Shaping a minibinder for an ArsR regulator

An arginine stands out on one helix of this target, a long, positively charged side chain among small alanines and greasy leucines. The target is the regulatory protein ArsR from Bacteroidota, and the design facing it is a 73-residue minibinder with four helices. All the structures and binding effects described here come from computation, and none has been measured.

Target sequence: MRNTKVGINPEKLEAASELLRALAHPLRLQIIDFIDQSDAINVNKIYNTLKLEQSITSQHLRVLRTTDLVSTERDGKFIHYRVDYDKIDQTVKAIRNFLKK

Starting binder: SRFRRFLRFMKEFAERAEGGLSESEIRYLAAVLAAAMSGNREALEELLSPGSEEYSEEEKEIGRELLSELAAD

Backbone model:
Amino acid sequence: MRNTKVGINPEKLEAASELLRALAHPLRLQIIDFIDQSDAINVNKIYNTLKLEQSITSQHLRVLRTTDLVSTERDGKFIHYRVDYDKIDQTVKAIRNFLKK
Amino acid sequence: SRFRRFLRFMKEFAERAEGGLSESEIRYLAAVLAAAMSGNREALEELLSPGSEEYSEEEKEIGRELLSELAAD
């Protein structure tokens, strides 16, 4: 594949692509939006409230976790999911600083 | 929060009749984000240039909208 773009860092391009692909799915957007509205939430609550199959929900959560958009924390026997704002906040902060001058 | 503005932007496109961002739109927006994160003004200006035939005017408008949402307070 020919790269016709001037000086774009390939590692940042891949990271941006992964981020956009992770969020460019209607169910994943619905899931992460629900997690964001909750303080910390286990997978049972997610799929029961959103009326999704457990296996489908777990697959989408795996994508969100591997792209660092959500993190997990053990609370007794259960795993709770929480939005990880660091990746997005760091990205947005860098872009805002660049755009503001 | 800035996260929620970004999610709102993504949700608008996920609810389009076509079912979200196309592969072409994803590639374009990834390039825009990568250029901005790198501080690469030349690359960003080229990606948003009205004279470039590599990307549609619709794609360029989406890119400008994304950057506006991310830059907002």

That arginine is the target's Arg21. The binder's second helix lies against the stretch from Lys12 to Arg21, its first helix covers target residues such as Leu23, Leu29 and Ile32, and its fourth meets the target's last helix around Ile95. Each mutant carries one swap in the binder and is compared with the running best, initially the starting design.

Q: What does L70E do in the binder's fourth helix?

A: Predicted binding is sharply reduced. Binder Leu70 rests against the target's Ile95, but with glutamate there the model cannot settle on a reliable complex. There are no new contacts to read, though a charge is plausibly unwelcome against such a nonpolar neighbour.

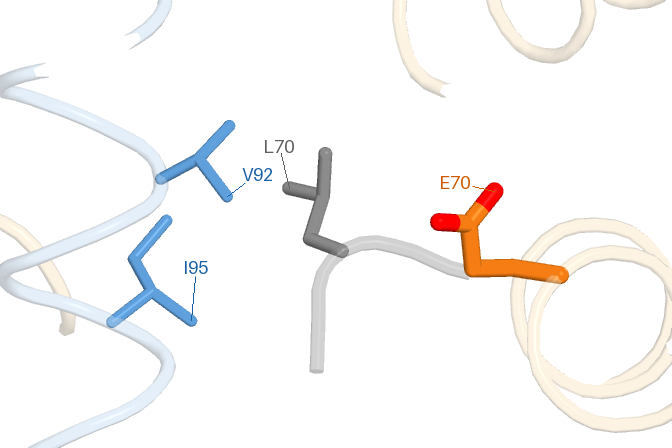
L70E laid onto the earlier design's pose, with the old side chain in gray, the new one in orange, and target residues Val92 and Ile95 in blue. Throughout, dashed lines are the polar contacts of just the one model drawn; the description keeps to bonds found in a majority of the models.

Q: How about L70A at the same position?

A: This too is expected to hurt badly. Alanine still touches target Ile95, but the backbone hydrogen bond between binder Ala71 and target Arg96 disappears, as does binder Met10's contact with target Ala24. Together, the two mutants suggest that the position needs bulk as well as nonpolar character.

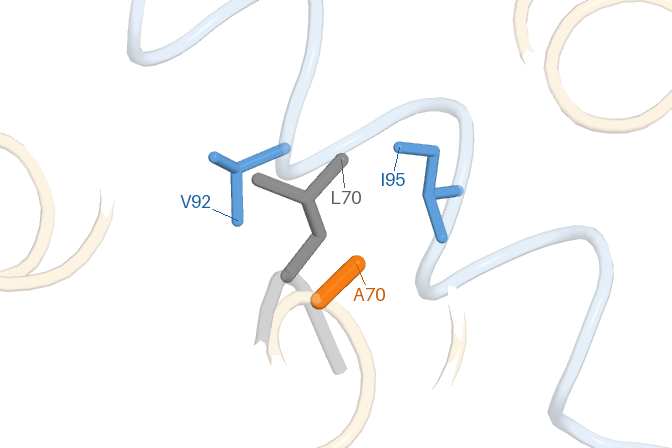
L70A with target Val92 and Ile95.

Q: Does A72V, in the binder's tail, make a difference?

A: Predicted binding is essentially unchanged. Alanine and valine both merely graze the target's Arg96. Binder Ala71 loses its backbone hydrogen bond to that arginine here too, so that loss alone probably does not explain the L70A result.

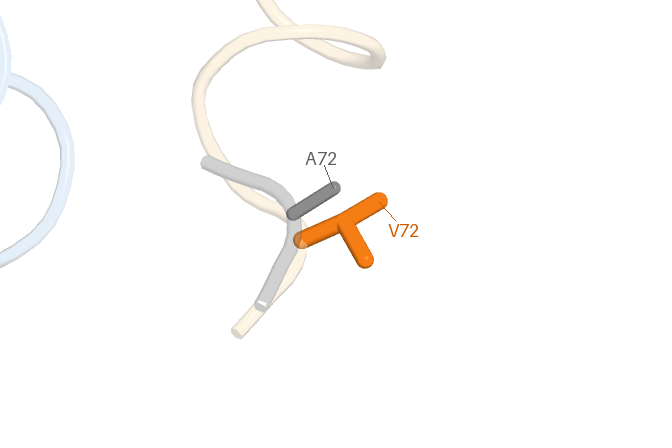
A72V, with no target residue near enough to be drawn.

Q: What happens with K11F in the first helix?

A: The modelled interface deteriorates. Binder Lys11 lies against target Leu29 and forms a salt bridge with Asp33. Phenylalanine touches both and reaches Gln30 as well, but it cannot pair with a charge. The extra surface contact appears to be a poor trade for the salt bridge.

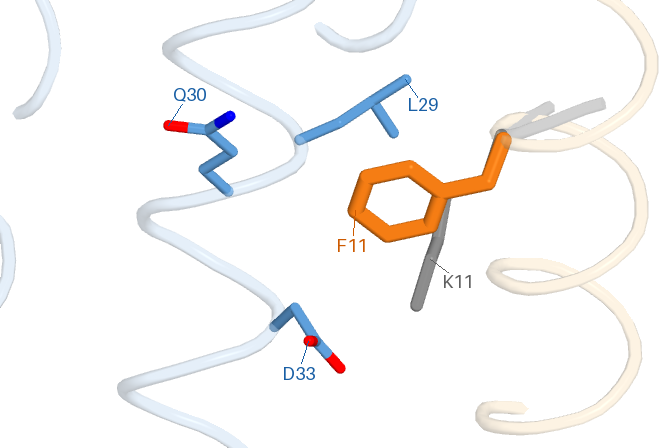
K11F with target Leu29, Gln30 and Asp33.

Q: How does A30Y fare in the second helix?

A: It is far inferior by the computed score. Binder Ala30 sits snugly against target Ala16 and Ser17, whereas tyrosine lies on Leu20 and Arg21 instead. Binder Glu23 and Ile26 both lose hold of target Arg21, and new salt bridges from the first helix do not make up for the change. The ring probably needs more room than these closely spaced helices allow.

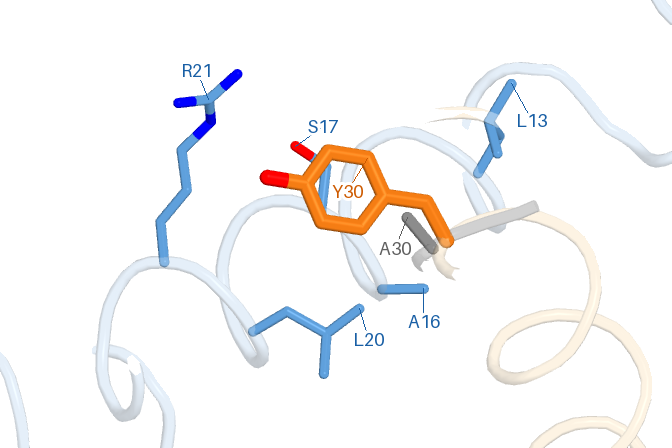
A30Y with target Ala16, Ser17, Leu20 and Arg21.

Q: Back in the tail, what does A72E do?

A: Predicted binding stays about level. Glutamate could in principle pair with the target's Arg96, but it only brushes past, as alanine does. A complementary charge seems to offer little from this peripheral spot.

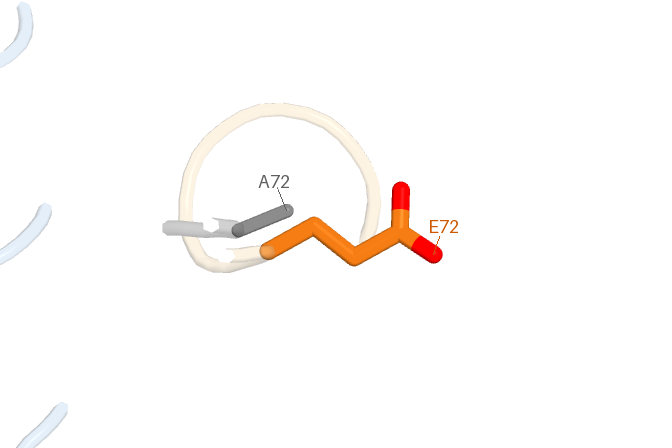
A72E, with no target residue within drawing range.

Q: What is the effect of M10P in the first helix?

A: The modelled interface deteriorates severely, and no dependable binding arrangement emerges. Binder Met10 nestles among the target's Leu20, Leu23, Ala24 and Leu29. Proline removes that long nonpolar side chain and also tends to break helices, so either effect could be responsible.

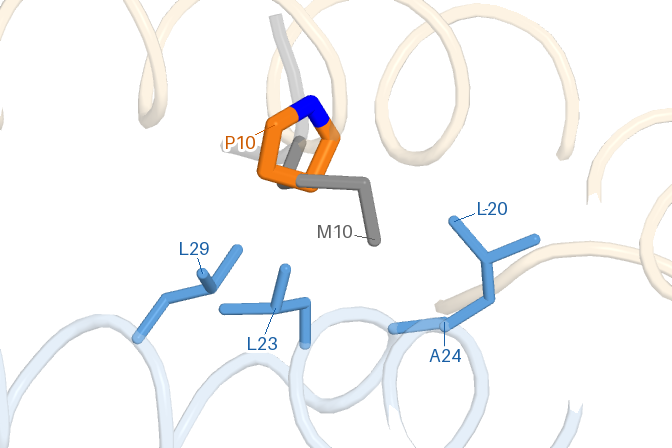
M10P with target Leu20, Leu23, Ala24 and Leu29.

Q: What comes of L33M in the second helix?

A: Predicted binding is improved, and this mutant becomes the running best. Binder Leu33 touches target Ala16 and Leu20. Methionine keeps both and extends to Ile95, on the target's last helix. Its longer, flexible chain may be better at filling the space between the two target helices. Binder Arg2 and Phe3 also pick up contacts, with target Lys93 and Asp89 respectively.

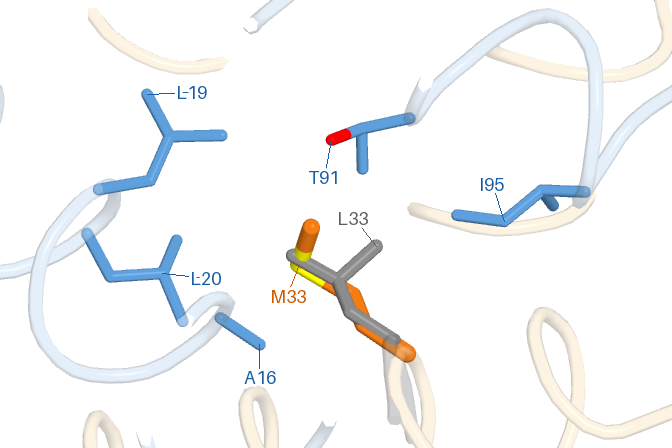
L33M with target Ala16, Leu19, Leu20, Thr91 and Ile95.

Q: With Met33 in the binder, how does A14L in the first helix do?

A: The modelled interface improves, so the swap is carried forward. Binder Ala14 hardly reaches target Pro26 and Leu29, while leucine settles against Ala24, His25 and Leu29. Binder Leu21 also comes to touch target Ala24. The larger nonpolar side chain appears to fill space that alanine leaves empty.

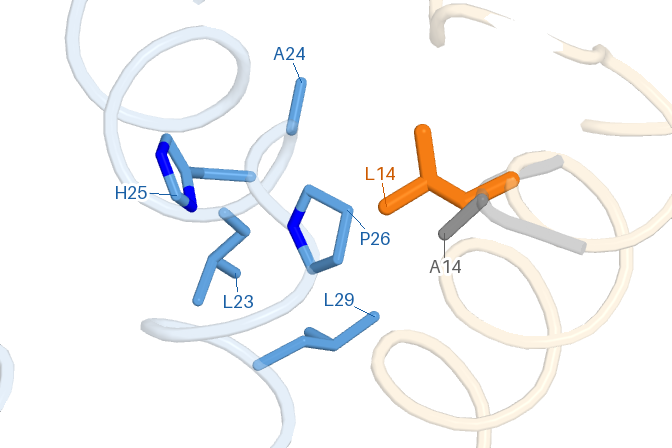
A14L with target Ala24, His25, Pro26 and Leu29.

Q: What about L66M in the fourth helix?

A: It is superior by the computed score and joins L33M and A14L in the running best. Neither leucine nor methionine here keeps up any contact with the target, so the effect is presumably indirect. Binder Arg4 gains a salt bridge to target Asp33, and binder Met33 shifts from target Ile95 to Thr91, while binder Leu7 and Leu70 lose touch with target Leu23 and Val92 respectively. These mixed changes give no clear explanation.

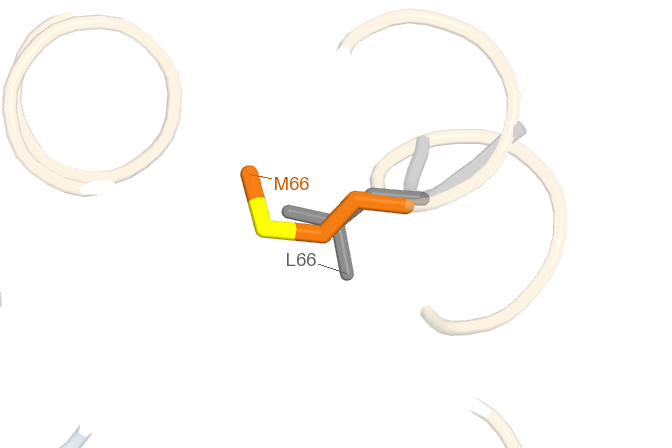
L66M, with no target residue close enough to show.

Q: What does E23Y do at the start of the second helix?

A: This swap is expected to hurt. Binder Glu23 forms a salt bridge with the target's Arg21, whereas tyrosine finds no lasting partner. Binder Ile26 slips off that arginine too, and binder Arg41 leaves target Phe98. Losing the charge pair is the likeliest cause.

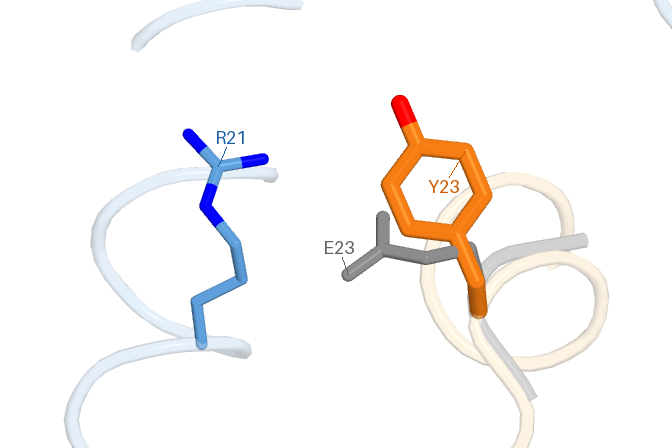
E23Y with target Arg21.

Q: And E23D?

A: Predicted binding is about the same. Aspartate is shorter than glutamate but still makes the salt bridge to target Arg21. Set beside the tyrosine mutant, this suggests that the negative charge matters more than the exact reach.

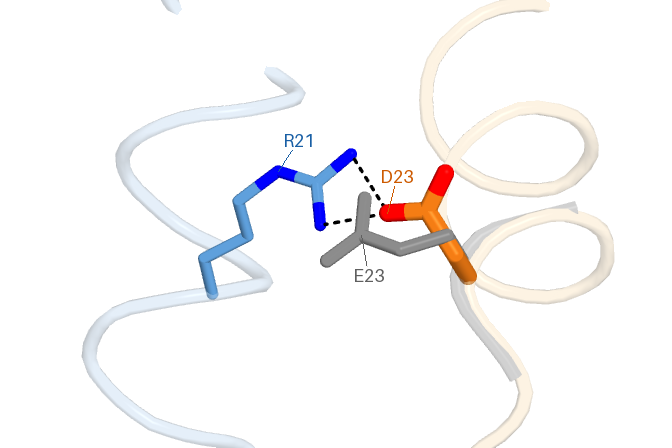
E23D with target Arg21.

Q: How does E46F play out in the third helix?

A: Predicted binding is reduced. Binder Glu46 only skims Lys5 and Val6, in the loop near the start of the target, and phenylalanine makes firmer contact with Val6. Elsewhere, binder Arg4 loses its salt bridge to target Asp33, and binder Leu67 parts from target Leu99. The local contacts do not explain the decline, but they show that an added contact need not be a net gain.

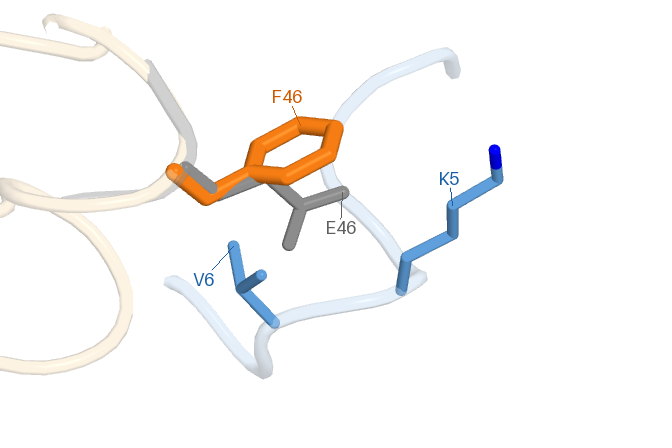
E46F with target Lys5 and Val6.

Q: What is the result of I26Y in the second helix?

A: The mutant is inferior by the computed score. Binder Ile26 leans on target Arg21, whose long stem offers some nonpolar surface. Tyrosine keeps that contact and adds target Ala24, and binder Leu7 regains target Leu23. Nothing in these contacts accounts for the drop, though the ring may fit less comfortably than a compact isoleucine.

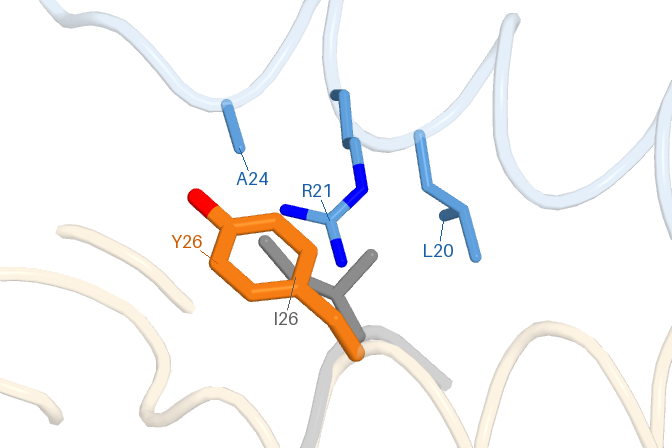
I26Y with target Leu20, Arg21 and Ala24.

Q: Returning to the first helix, what does K11R do?

A: The modelled interface holds roughly steady. Arginine forms the same salt bridge to target Asp33 that lysine does. Given the earlier phenylalanine result, a positive charge looks like the useful feature, and either basic residue can supply it.

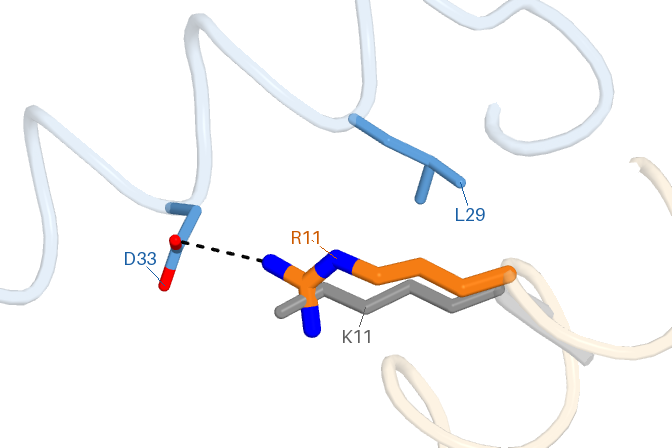
K11R with target Leu29 and Asp33.

Q: What follows from R2A, near the beginning of that helix?

A: It is expected neither to help nor to hurt. Binder Arg2 lies against target Asp89, Val92 and Lys93, but it also sits close to the like charge of Arg96. Alanine retains only Val92. Lost contact and relieved repulsion may roughly cancel, or the position may simply contribute little.

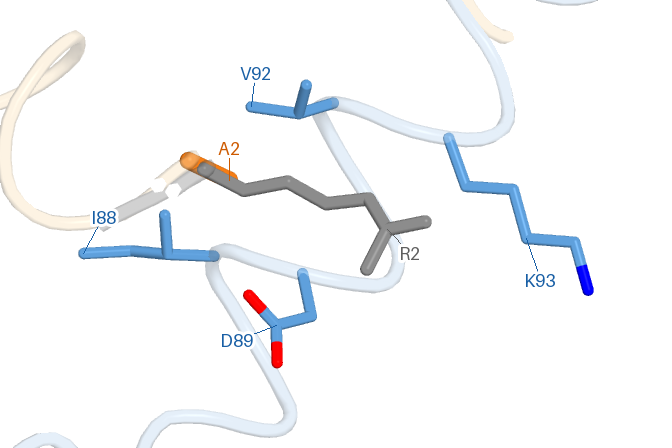
R2A with target Asp89, Val92 and Lys93.

Q: What does R27D bring to the second helix?

A: Predicted binding is practically unchanged. Binder Arg27 is only just within reach of target Arg21, and aspartate forms a salt bridge with it. That looks attractive, but binder Glu23 already pairs with this arginine, so another acid may add little. Binder Leu67 also loses its contact with target Leu99.

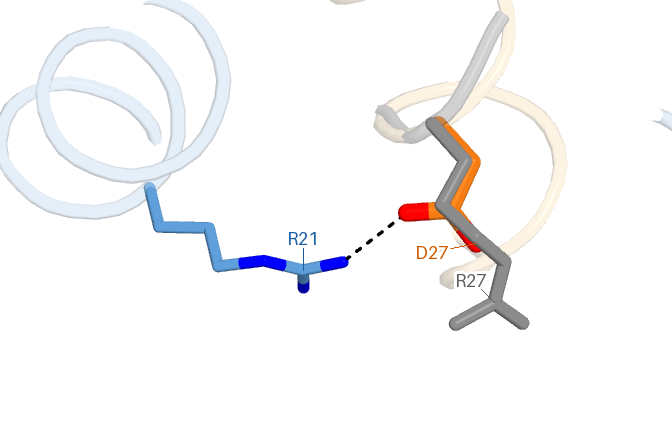
R27D with target Arg21.

Q: How does M33V compare, further along the second helix?

A: The modelled interface deteriorates markedly. Binder Met33 spans target Ala16, Leu20 and Thr91, while valine reaches only Ala16. Binder Met37 loses target Ile95 as well. Methionine ranks above leucine and far above valine, which points to reach as the important property. Valine's branching next to the backbone also makes it less suited to a helix.

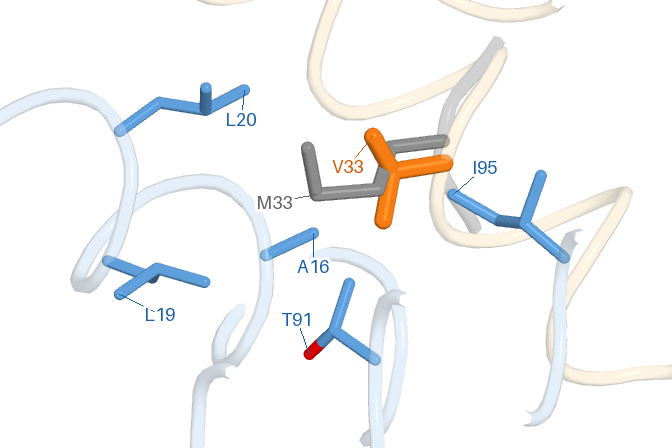
M33V with target Ala16, Leu20, Thr91 and Ile95.

Q: What happens with A30K in the same helix?

A: Predicted binding is greatly reduced. Alanine's close fit against target Ala16 and Ser17 is lost, and lysine lies on Leu20 with its charge near that of Arg21. Binder Leu14 and Leu21 also come away from target Pro26 and Ala24 respectively. Repulsion may contribute, but uncharged tyrosine also fares very poorly here, so size is the more likely shared problem.

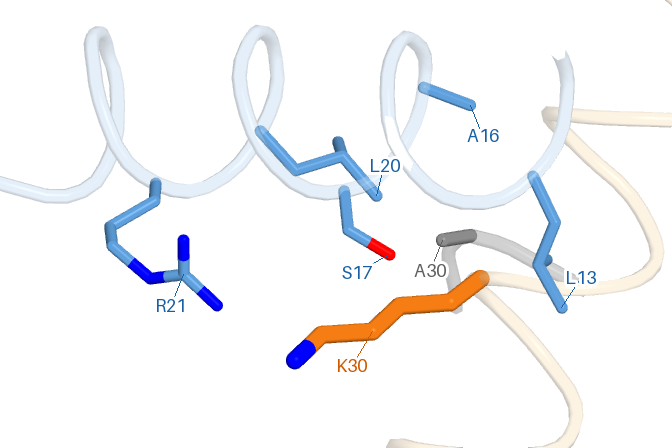
A30K with target Ala16, Ser17, Leu20 and Arg21.

The best design overall carries L33M, A14L and L66M. Its predicted binding is greatly improved over the start, and its interface is modelled with confidence.

Final binder: SRFRRFLRFMKEFLERAEGGLSESEIRYLAAVMAAAMSGNREALEELLSPGSEEYSEEEKEIGREMLSELAAD

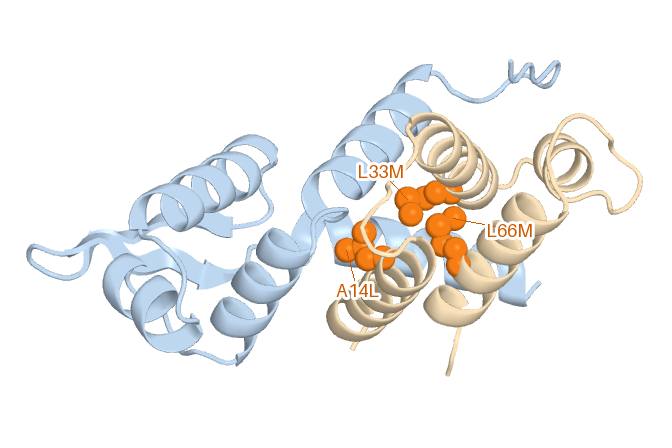
The whole final complex, with the target in pale blue, the binder in pale orange, and the side chains that differ from the start as orange spheres.

For this target, the predictions favor a nonpolar core with side chains sized to each space. Binder position 33 does best with a long, flexible methionine reaching from target Ala16 and Leu20 toward the last helix. Position 14 prefers leucine to alanine beside target Ala24 and Leu29, and Met10 is worth keeping in the neighbouring patch. Position 70 favors leucine over a small or acidic residue, while position 30 favors little alanine against target Ala16 and Ser17. Methionine is also preferred at 66, for reasons the contacts leave open. Binder Phe3, Phe6 and Met37 add further nonpolar contact, though their importance is untested.

Around that core, the predictions favor an acid at binder position 23 for target Arg21 and a base at position 11 for target Asp33, with either length of side chain accepted. Positions 2, 27 and 72 tolerate the swaps tried without gaining from them. The changes to avoid are bulk at 30, short side chains at 33 or 70, charge at 70, proline at 10, and aromatic rings in place of the residues at 11, 23, 26 and 46.